The starting design is a nanobody (VHH) modelled against a transcriptional regulator from Cupriavidus. All structures and outcomes here are computed, and none has been tested in the laboratory.

Target sequence: MNTPLNQSALASAVDALGGLSKAATALNVTTNRLANWLKRGVPAERCPDIEAATGVPCEVLRPDVNWQVLRRIPTHVHSNGELQQSVVSGDER

Starting design: EVQLVESGGGLVQPGGSLRLSCAASGYTVSRATNGWYRQAPGKGREFVAAILRDGSTYYADSVKGRFTISRDNSKNTVYLQMNSLRAEDTAVYYCAAYVRRGKLKEYWGQGTQVTVSS

Modelled complex:
Amino acid sequence: MNTPLNQSALASAVDALGGLSKAATALNVTTNRLANWLKRGVPAERCPDIEAATGVPCEVLRPDVNWQVLRRIPTHVHSNGELQQSVVSGDER
Amino acid sequence: EVQLVESGGGLVQPGGSLRLSCAASGYTVSRATNGWYRQAPGKGREFVAAILRDGSTYYADSVKGRFTISRDNSKNTVYLQMNSLRAEDTAVYYCAAYVRRGKLKEYWGQGTQVTVSS
């Protein structure tokens, strides 16, 4: 099996959510901002929200970020009892 | 109820191979993101591999070329083939899935121990 058609896991998630408009609504962002993320990459601080909405792991979205360190500060518990920090949506400027 | 049950862990020598299985129930593996994570004692959770709904696969740099994630939709099972194992691969390996139940929810198995030791 060759390399996947694209290495943008966000694009795969957008398709799974039914396209750009539906995905933008699910992520609570404008379609223009989501399109820009598809072209330029995802801001690190938005990866947890995207993971929660799409199932694409933060580590896939931004492999350059040390998620192991960031995930040590728990804010809620997974269904199997593990703790995980959730990043609250806020001003991204 | 979503359940994930890992199996296939064990003791293996460096350079050896193991195949982990994650038997899923309560959802269809081809309709979800499935992944493998691992945790060594005293360390945080480390991403290993993921397979998305469209079949695309992604790997941590530390395992690329050695590990392969796959799924068998007829058995509703996700696999992790681990080749060329090293001591640093020693960990409890967890199967995880993101499954839509209204909202998307994350589910985890109980883990299977992999020990790579002379």

Numbering runs sequentially along each chain, not by an antibody scheme. The binder sits across target helices and the loop Gly55 to Pro57, which its Thr33 (CDR1), Ala50 and Leu52 (CDR2), Tyr98 (CDR3) and framework Phe47 all touch. In CDR2, Asp54 hydrogen-bonds to target Ser12, and Tyr58 rests against target Ala9 and Val60. In CDR3, Tyr98 hydrogen-bonds to target Glu51, Leu104 meets target Thr54, and Glu106 lies near the like charge of Glu51. All mutations are in the binder, and each candidate is compared with the working design, the best so far.

What does Tyr58→Arg + Tyr98→Arg + Glu106→Arg do?

Prediction: The combination is harmful. Arg106 could in principle attract target Glu51, but the rings that cover target Ala9, Val60, Glu51 and Gly55 are gone, and the binder can no longer be placed reliably. No single mutation can be blamed.

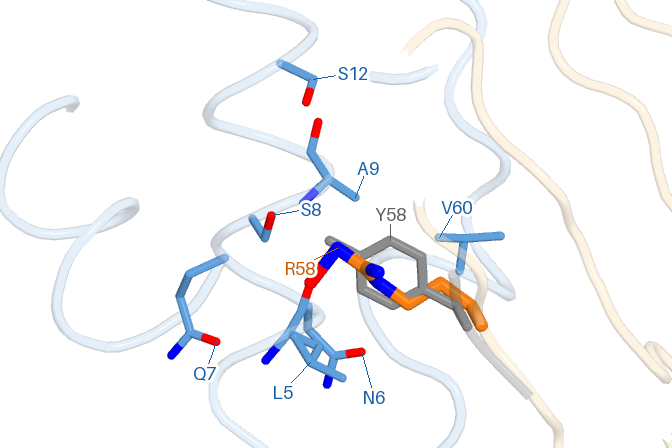
Tyr58→Arg, with the old side chain gray, the new one orange, and target residues, including Ala9 and Val60, blue. Only one of the repeated predictions is pictured each time, with dashes for its possible hydrogen bonds; the description keeps to bonds found in a majority of the models.

How does Ala50→Val fare?

Prediction: It is neutral and is not kept. The binder shifts, but valine touches target Pro57 just as alanine does, and its extra carbons find no new partner.

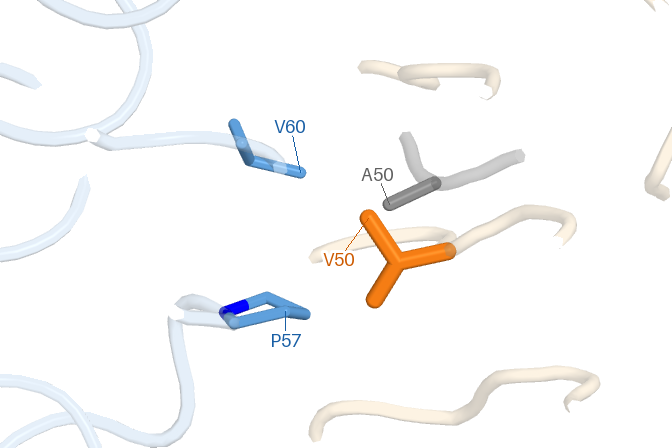
Ala50→Val beside target Pro57 and Val60.

What about Thr33→Gly + Leu52→Met + Leu104→Arg?

Prediction: Predicted binding is weaker. The original side chains meet target Gly55, Val56 and Thr54, respectively, whereas this candidate has no dependable placement. Removing one side chain and making the others more flexible may loosen the fit along this stretch.

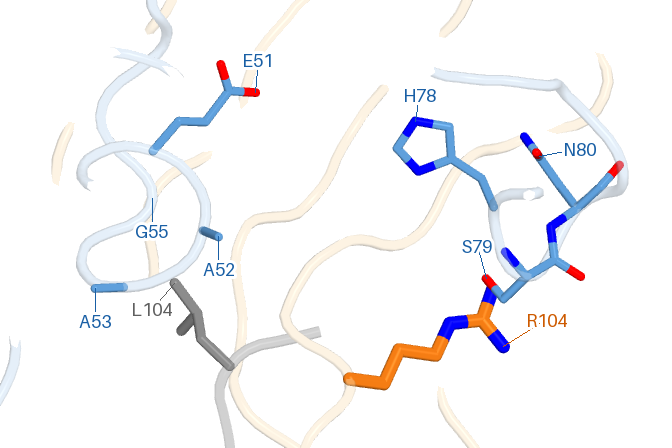
Leu104→Arg, overlaid on the earlier pose, near target Glu51, Ala52, Ala53 and Gly55.

What happens with Tyr58→Gln alone?

Prediction: It is deleterious. The model no longer settles on a binding arrangement. Polar glutamine is probably a poor substitute for a broad ring against the nonpolar target Ala9 and Val60.

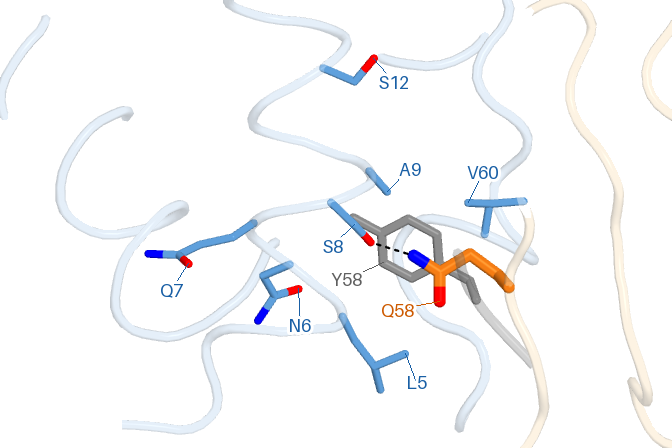
Tyr58→Gln near target Ala9, Ser12 and Val60.

What follows from Leu52→Val + Asp54→Asn + Leu104→Asn?

Prediction: The set is harmful. It shortens the side chain touching target Val56, removes the charge from the partner of target Ser12, and puts an amide where leucine meets target Thr54. The resulting complex is too uncertain to show which matters.

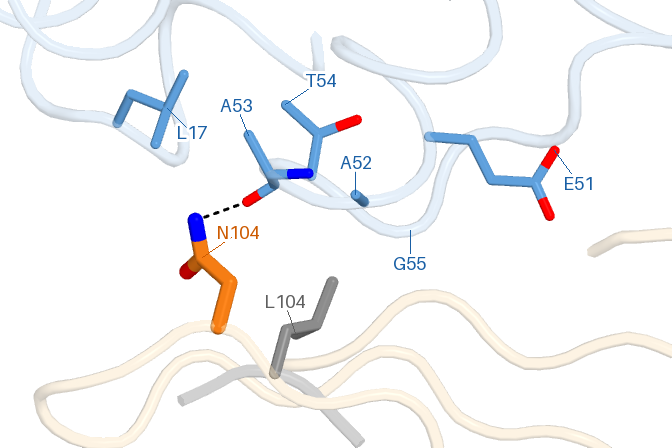
Leu104→Asn beside target Glu51 through Gly55.

How does Ala50→Trp + Asp54→Asn + Glu106→Asp compare?

Prediction: Binding is expected to be weaker, and no reliable arrangement emerges. Tryptophan may crowd target Pro57, where alanine fits, and asparagine may alter the hydrogen bond to target Ser12. Aspartate retains the negative charge at the position near target Glu51.

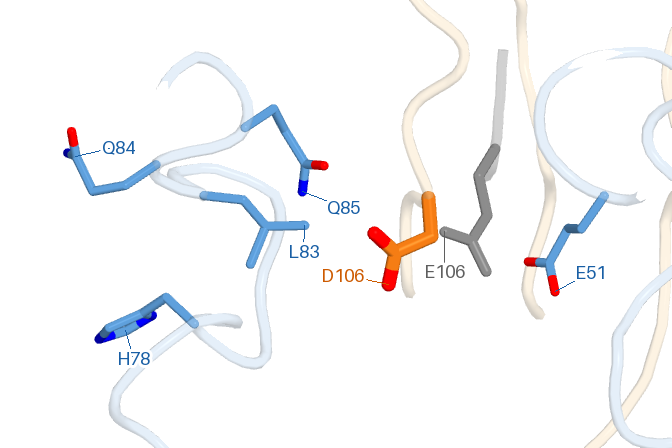
Glu106→Asp with target Glu51, His78 and Gln84.

What does Glu106→Tyr do?

Prediction: It is harmless, but is not kept. The like charge near target Glu51 disappears and the binder shifts, yet tyrosine finds no lasting contact. Removing that charge seems insufficient by itself.

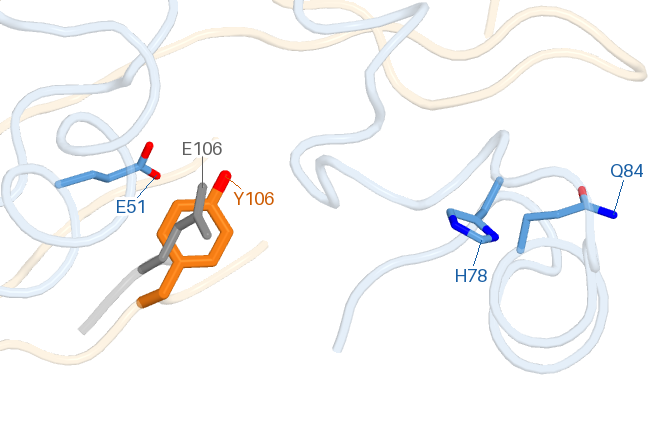
Glu106→Tyr with target Glu51, His78 and Gln84.

What about Tyr58→Met?

Prediction: It is deleterious, leaving the binder's position uncertain. Methionine is nonpolar, like target Ala9 and Val60, so tyrosine appears to supply more than hydrophobicity, perhaps through its rigid shape or its hydroxyl.

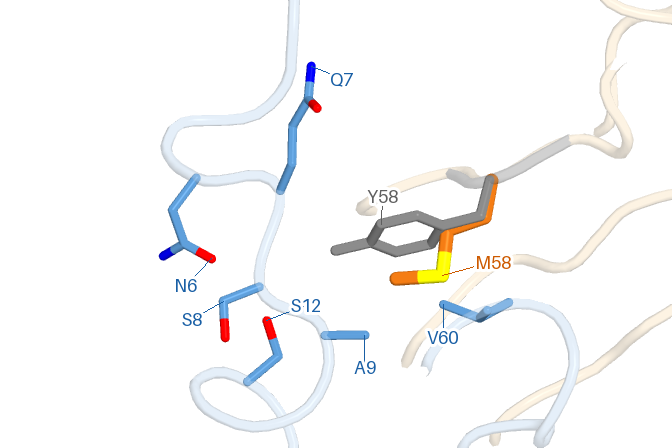
Tyr58→Met, overlaid on the earlier pose, near target Ala9 and Val60.

How does Leu104→Ile fare?

Prediction: It is beneficial and enters the working design. Leucine touches only target Thr54, while isoleucine also reaches Ala52 and Gly55, suggesting that branching nearer the backbone suits this helix end. The binder shifts, and its Thr33 and Tyr58 gain hydrogen bonds to the backbone of target Gly55 and Ala9, respectively. Binder Thr33 replaces Phe47 against target Pro57, and Tyr98 loses its hydrogen bond to target Glu51.

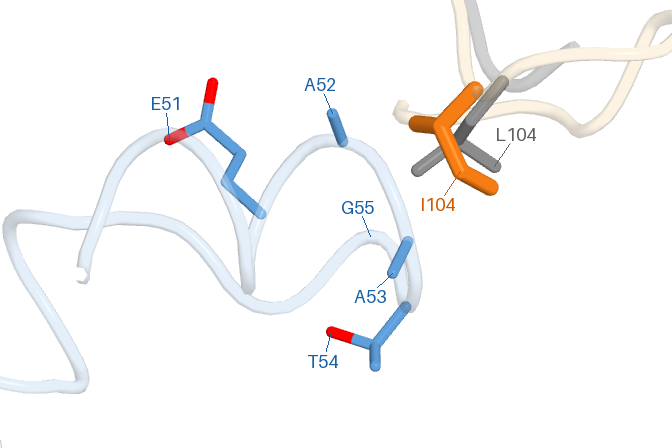
Leu104→Ile beside target Glu51 through Gly55, with the old binder overlaid on the new pose.

What happens with Tyr98→Trp?

Prediction: Predicted binding is much stronger, and Trp98 is carried forward. Tryptophan keeps tyrosine's contacts with target Glu51, Gly55 and Pro57 and restores the hydrogen bond to Glu51. Its larger ring system, which carries an NH donor, plausibly lets it cover the loop and reach the glutamate at once. As the binder resettles, framework Tyr37 meets target Arg71, and Gly44 loses its backbone hydrogen bond to target Gln68.

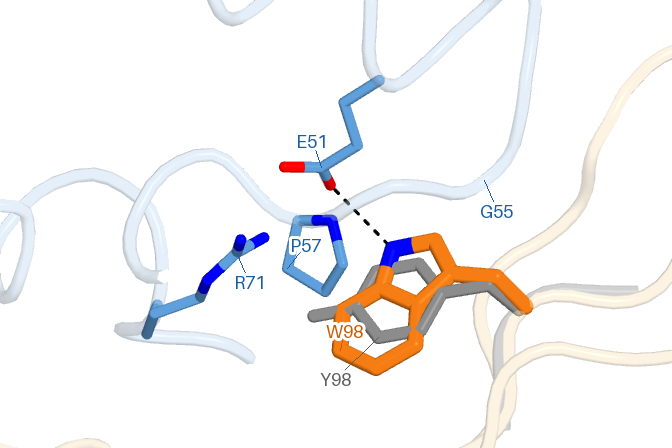
Tyr98→Trp with target Glu51, Gly55, Pro57 and Arg71, the old binder overlaid on the new pose.

What does Tyr58→Asp do?

Prediction: It is very harmful, and the binder has no reliable placement. In the working design, Tyr58 touches target Asn6, Ala9 and Val60 and hydrogen-bonds to the Ala9 backbone. A short, charged aspartate probably cannot fill either role.

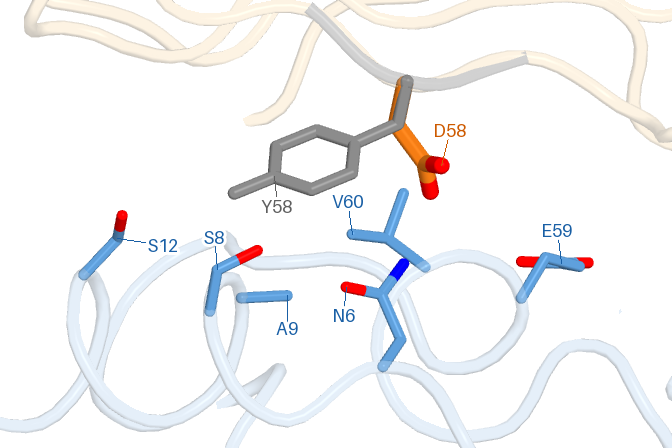
Tyr58→Asp, overlaid on the earlier pose, near target Asn6, Ala9, Glu59 and Val60.

How does Thr33→Ser + Asp54→Glu + Tyr58→Leu compare?

Prediction: It is strongly deleterious, with no trustworthy complex to inspect. The original residues hydrogen-bond to target Gly55, Ser12 and Ala9, respectively. Serine and glutamate keep similar chemistry with a different shape or reach, while leucine's side chain cannot hydrogen-bond at all. Their effects cannot be separated.

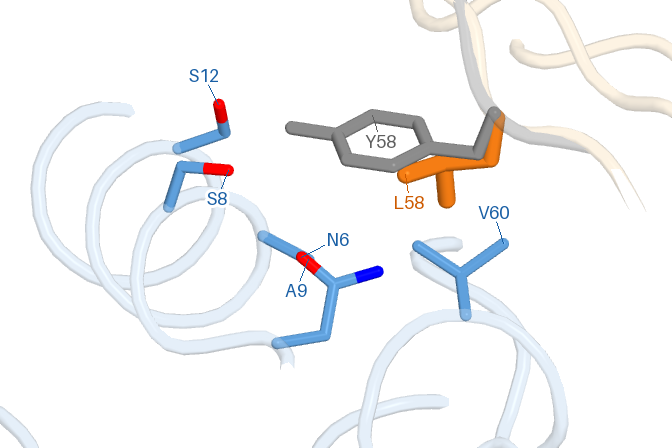
Tyr58→Leu, overlaid on the earlier pose, near target Asn6, Ala9 and Val60.

What follows from Leu52→Ile + Tyr58→Phe + Tyr107→Phe?

Prediction: Modelled binding is weaker. The binder shifts, and its residue 52 leaves target Val56 and only grazes Ala9 and Ser12. Phe58 still covers target Ala9 and Val60 but loses Asn6 and the backbone hydrogen bond, hinting that the hydroxyl matters. Binder residue 107 has no lasting contact in either form.

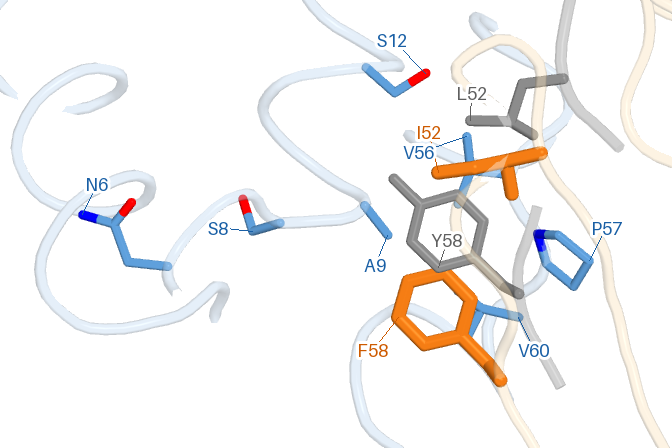
Leu52→Ile + Tyr58→Phe with target Ala9, Ser12, Val56 and Val60.

What about the reversal Ile104→Leu?

Prediction: It is harmful, so isoleucine stays. In a shifted complex, leucine touches target Ala53 and Thr54 but gives up Ala52 and Gly55. The preference for isoleucine over leucine thus holds with Trp98 present.

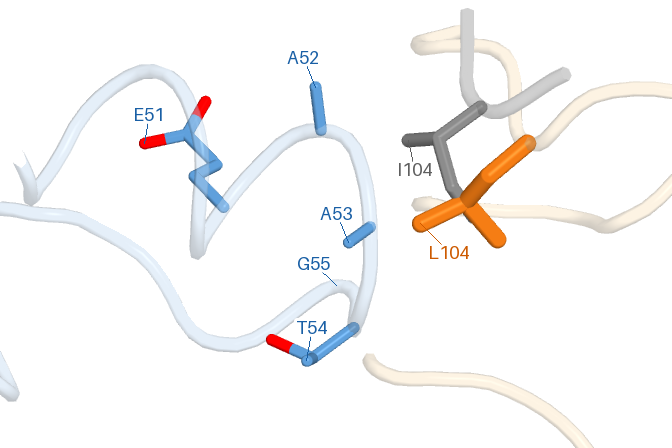
Ile104→Leu beside target Glu51 through Gly55.

How does Ala32→Ser fare?

Prediction: It is neutral and is not kept. Neither side chain at this CDR1 position steadily touches the target, which probably explains the lack of effect.

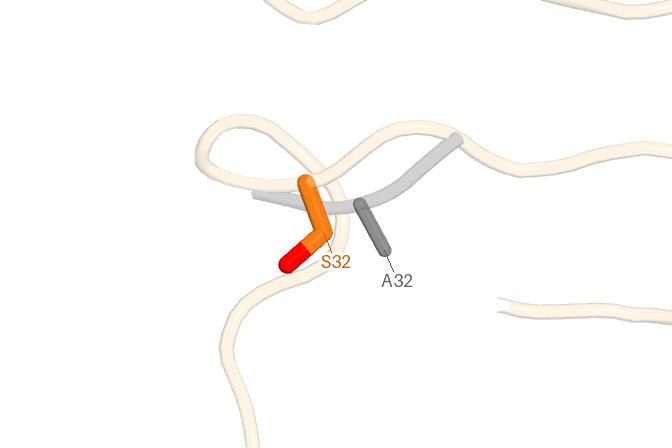
Ala32→Ser, with no target residue close enough to draw.

What happens with Arg53→Trp + Lys103→Arg + Glu106→Gln?

Prediction: The set is helpful, and all three join the working design. Arg53 only brushes target Ala16, whereas tryptophan lies across the largely nonpolar patch of target Ser12, Ala13, Ala16 and Val56, and binder Leu52 loses its contact with Val56. Binder residue 103 has no steady partner before or after. Gln106 gives up both the repulsion from target Glu51 and a salt bridge that Glu106 has by now formed with target Arg71. Trp53 is the likeliest source of the gain, though it is not tested alone.

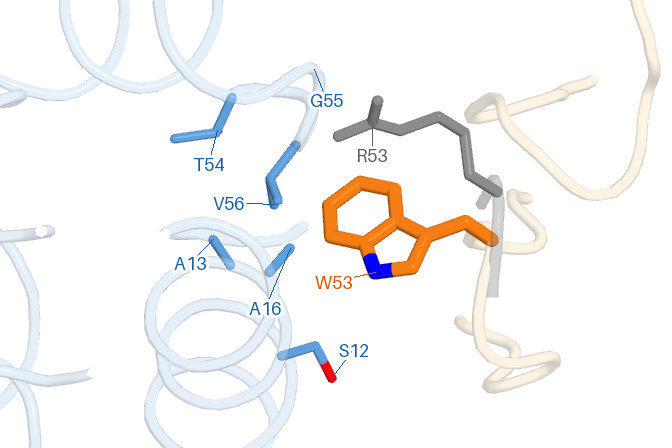
Arg53→Trp with target Ser12, Ala13, Ala16 and Val56.

What does Tyr58→Phe + Trp98→Asn + Ile104→Asn do?

Prediction: Predicted binding is much weaker. The asparagines form hydrogen bonds to the target backbone at Glu51, Ala52 and Gly55, but Asn98 loses target Glu51 and Pro57, and Asn104 loses target Thr54 and Gly55. Phe58 lacks the bond to target Ala9, and binder Tyr37 loses its hydrogen bonds to target Glu59 and Arg71 as the complex shifts. The new polar contacts apparently cannot repay these losses.

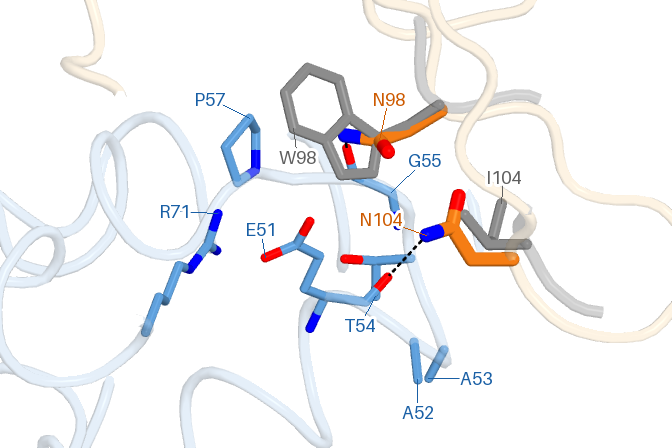
Trp98→Asn + Ile104→Asn with target Glu51, Ala52, Gly55 and Pro57.

How does Ser56→Asn + Ile104→Phe + Gln106→Leu compare?

Prediction: It is beneficial, and all three are kept. In CDR2, Asn56 turns a glancing contact with target Ser12 into a hydrogen bond. Phe104 keeps isoleucine's partners, adds target Ala53 and forms a backbone-to-backbone hydrogen bond with target Ala52. Leu106 rests against target Arg71, which glutamine only grazes. The binder shifts, its Arg103 gaining a salt bridge to target Asp49 and its Arg100 losing a hydrogen bond to the backbone of target Ala53. The credit belongs to the set.

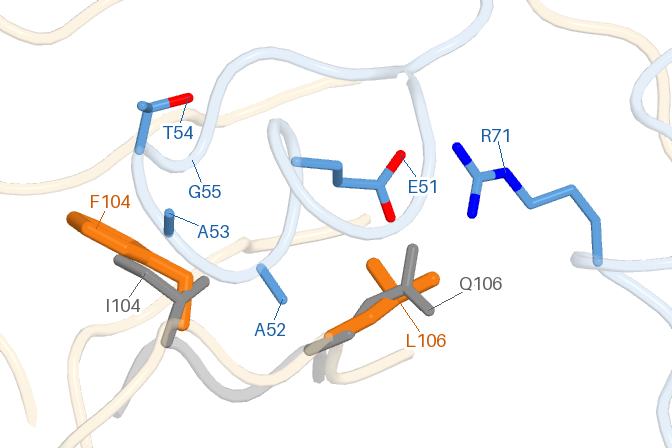
Ile104→Phe + Gln106→Leu with target Glu51 through Gly55 and Arg71.

This candidate is the best overall, with predicted binding much stronger than at the start. It carries Arg53→Trp + Ser56→Asn + Tyr98→Trp + Lys103→Arg + Leu104→Phe + Glu106→Leu.

Final design: EVQLVESGGGLVQPGGSLRLSCAASGYTVSRATNGWYRQAPGKGREFVAAILWDGNTYYADSVKGRFTISRDNSKNTVYLQMNSLRAEDTAVYYCAAWVRRGRFKLYWGQGTQVTVSS

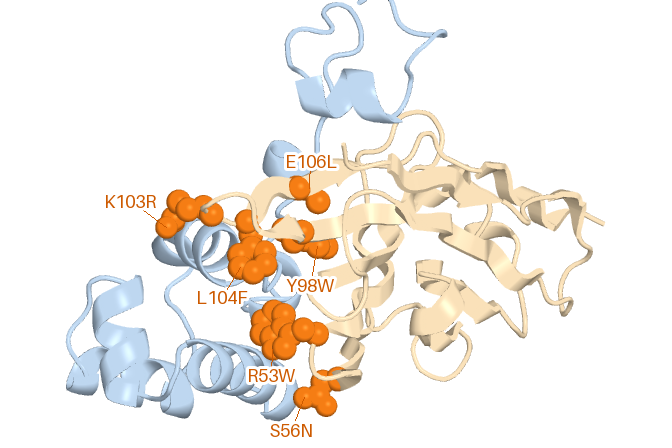
The whole final complex, with the target pale blue, the binder pale orange, and side chains that differ from the start as orange spheres.

The predictions favor large side chains laid over the target's small residues and backbone, with hydrogen bonds alongside. The clearest cases are binder Trp98, which covers target Gly55 and Pro57 while bonding to Glu51, and binder Tyr58, which covers target Ala9 and Val60 while bonding to the backbone. Binder position 104 favors a hydrophobic side chain spanning target Ala52 to Gly55: isoleucine over leucine, and phenylalanine as part of a set.

Combined mutations also support binder Trp53 on the patch around target Ala13, Asn56 beside the retained Asp54 at target Ser12, Arg103 near target Asp49, and Leu106 against target Arg71. Binder Thr33 holds the target loop, and framework Tyr37 and Phe47 extend the interface over target Glu59. The predictions disfavor replacing binder Tyr58, even within sets that keep its ring, and sets that trade the ring at 98 or the hydrophobic side chain at 104 for asparagine or arginine.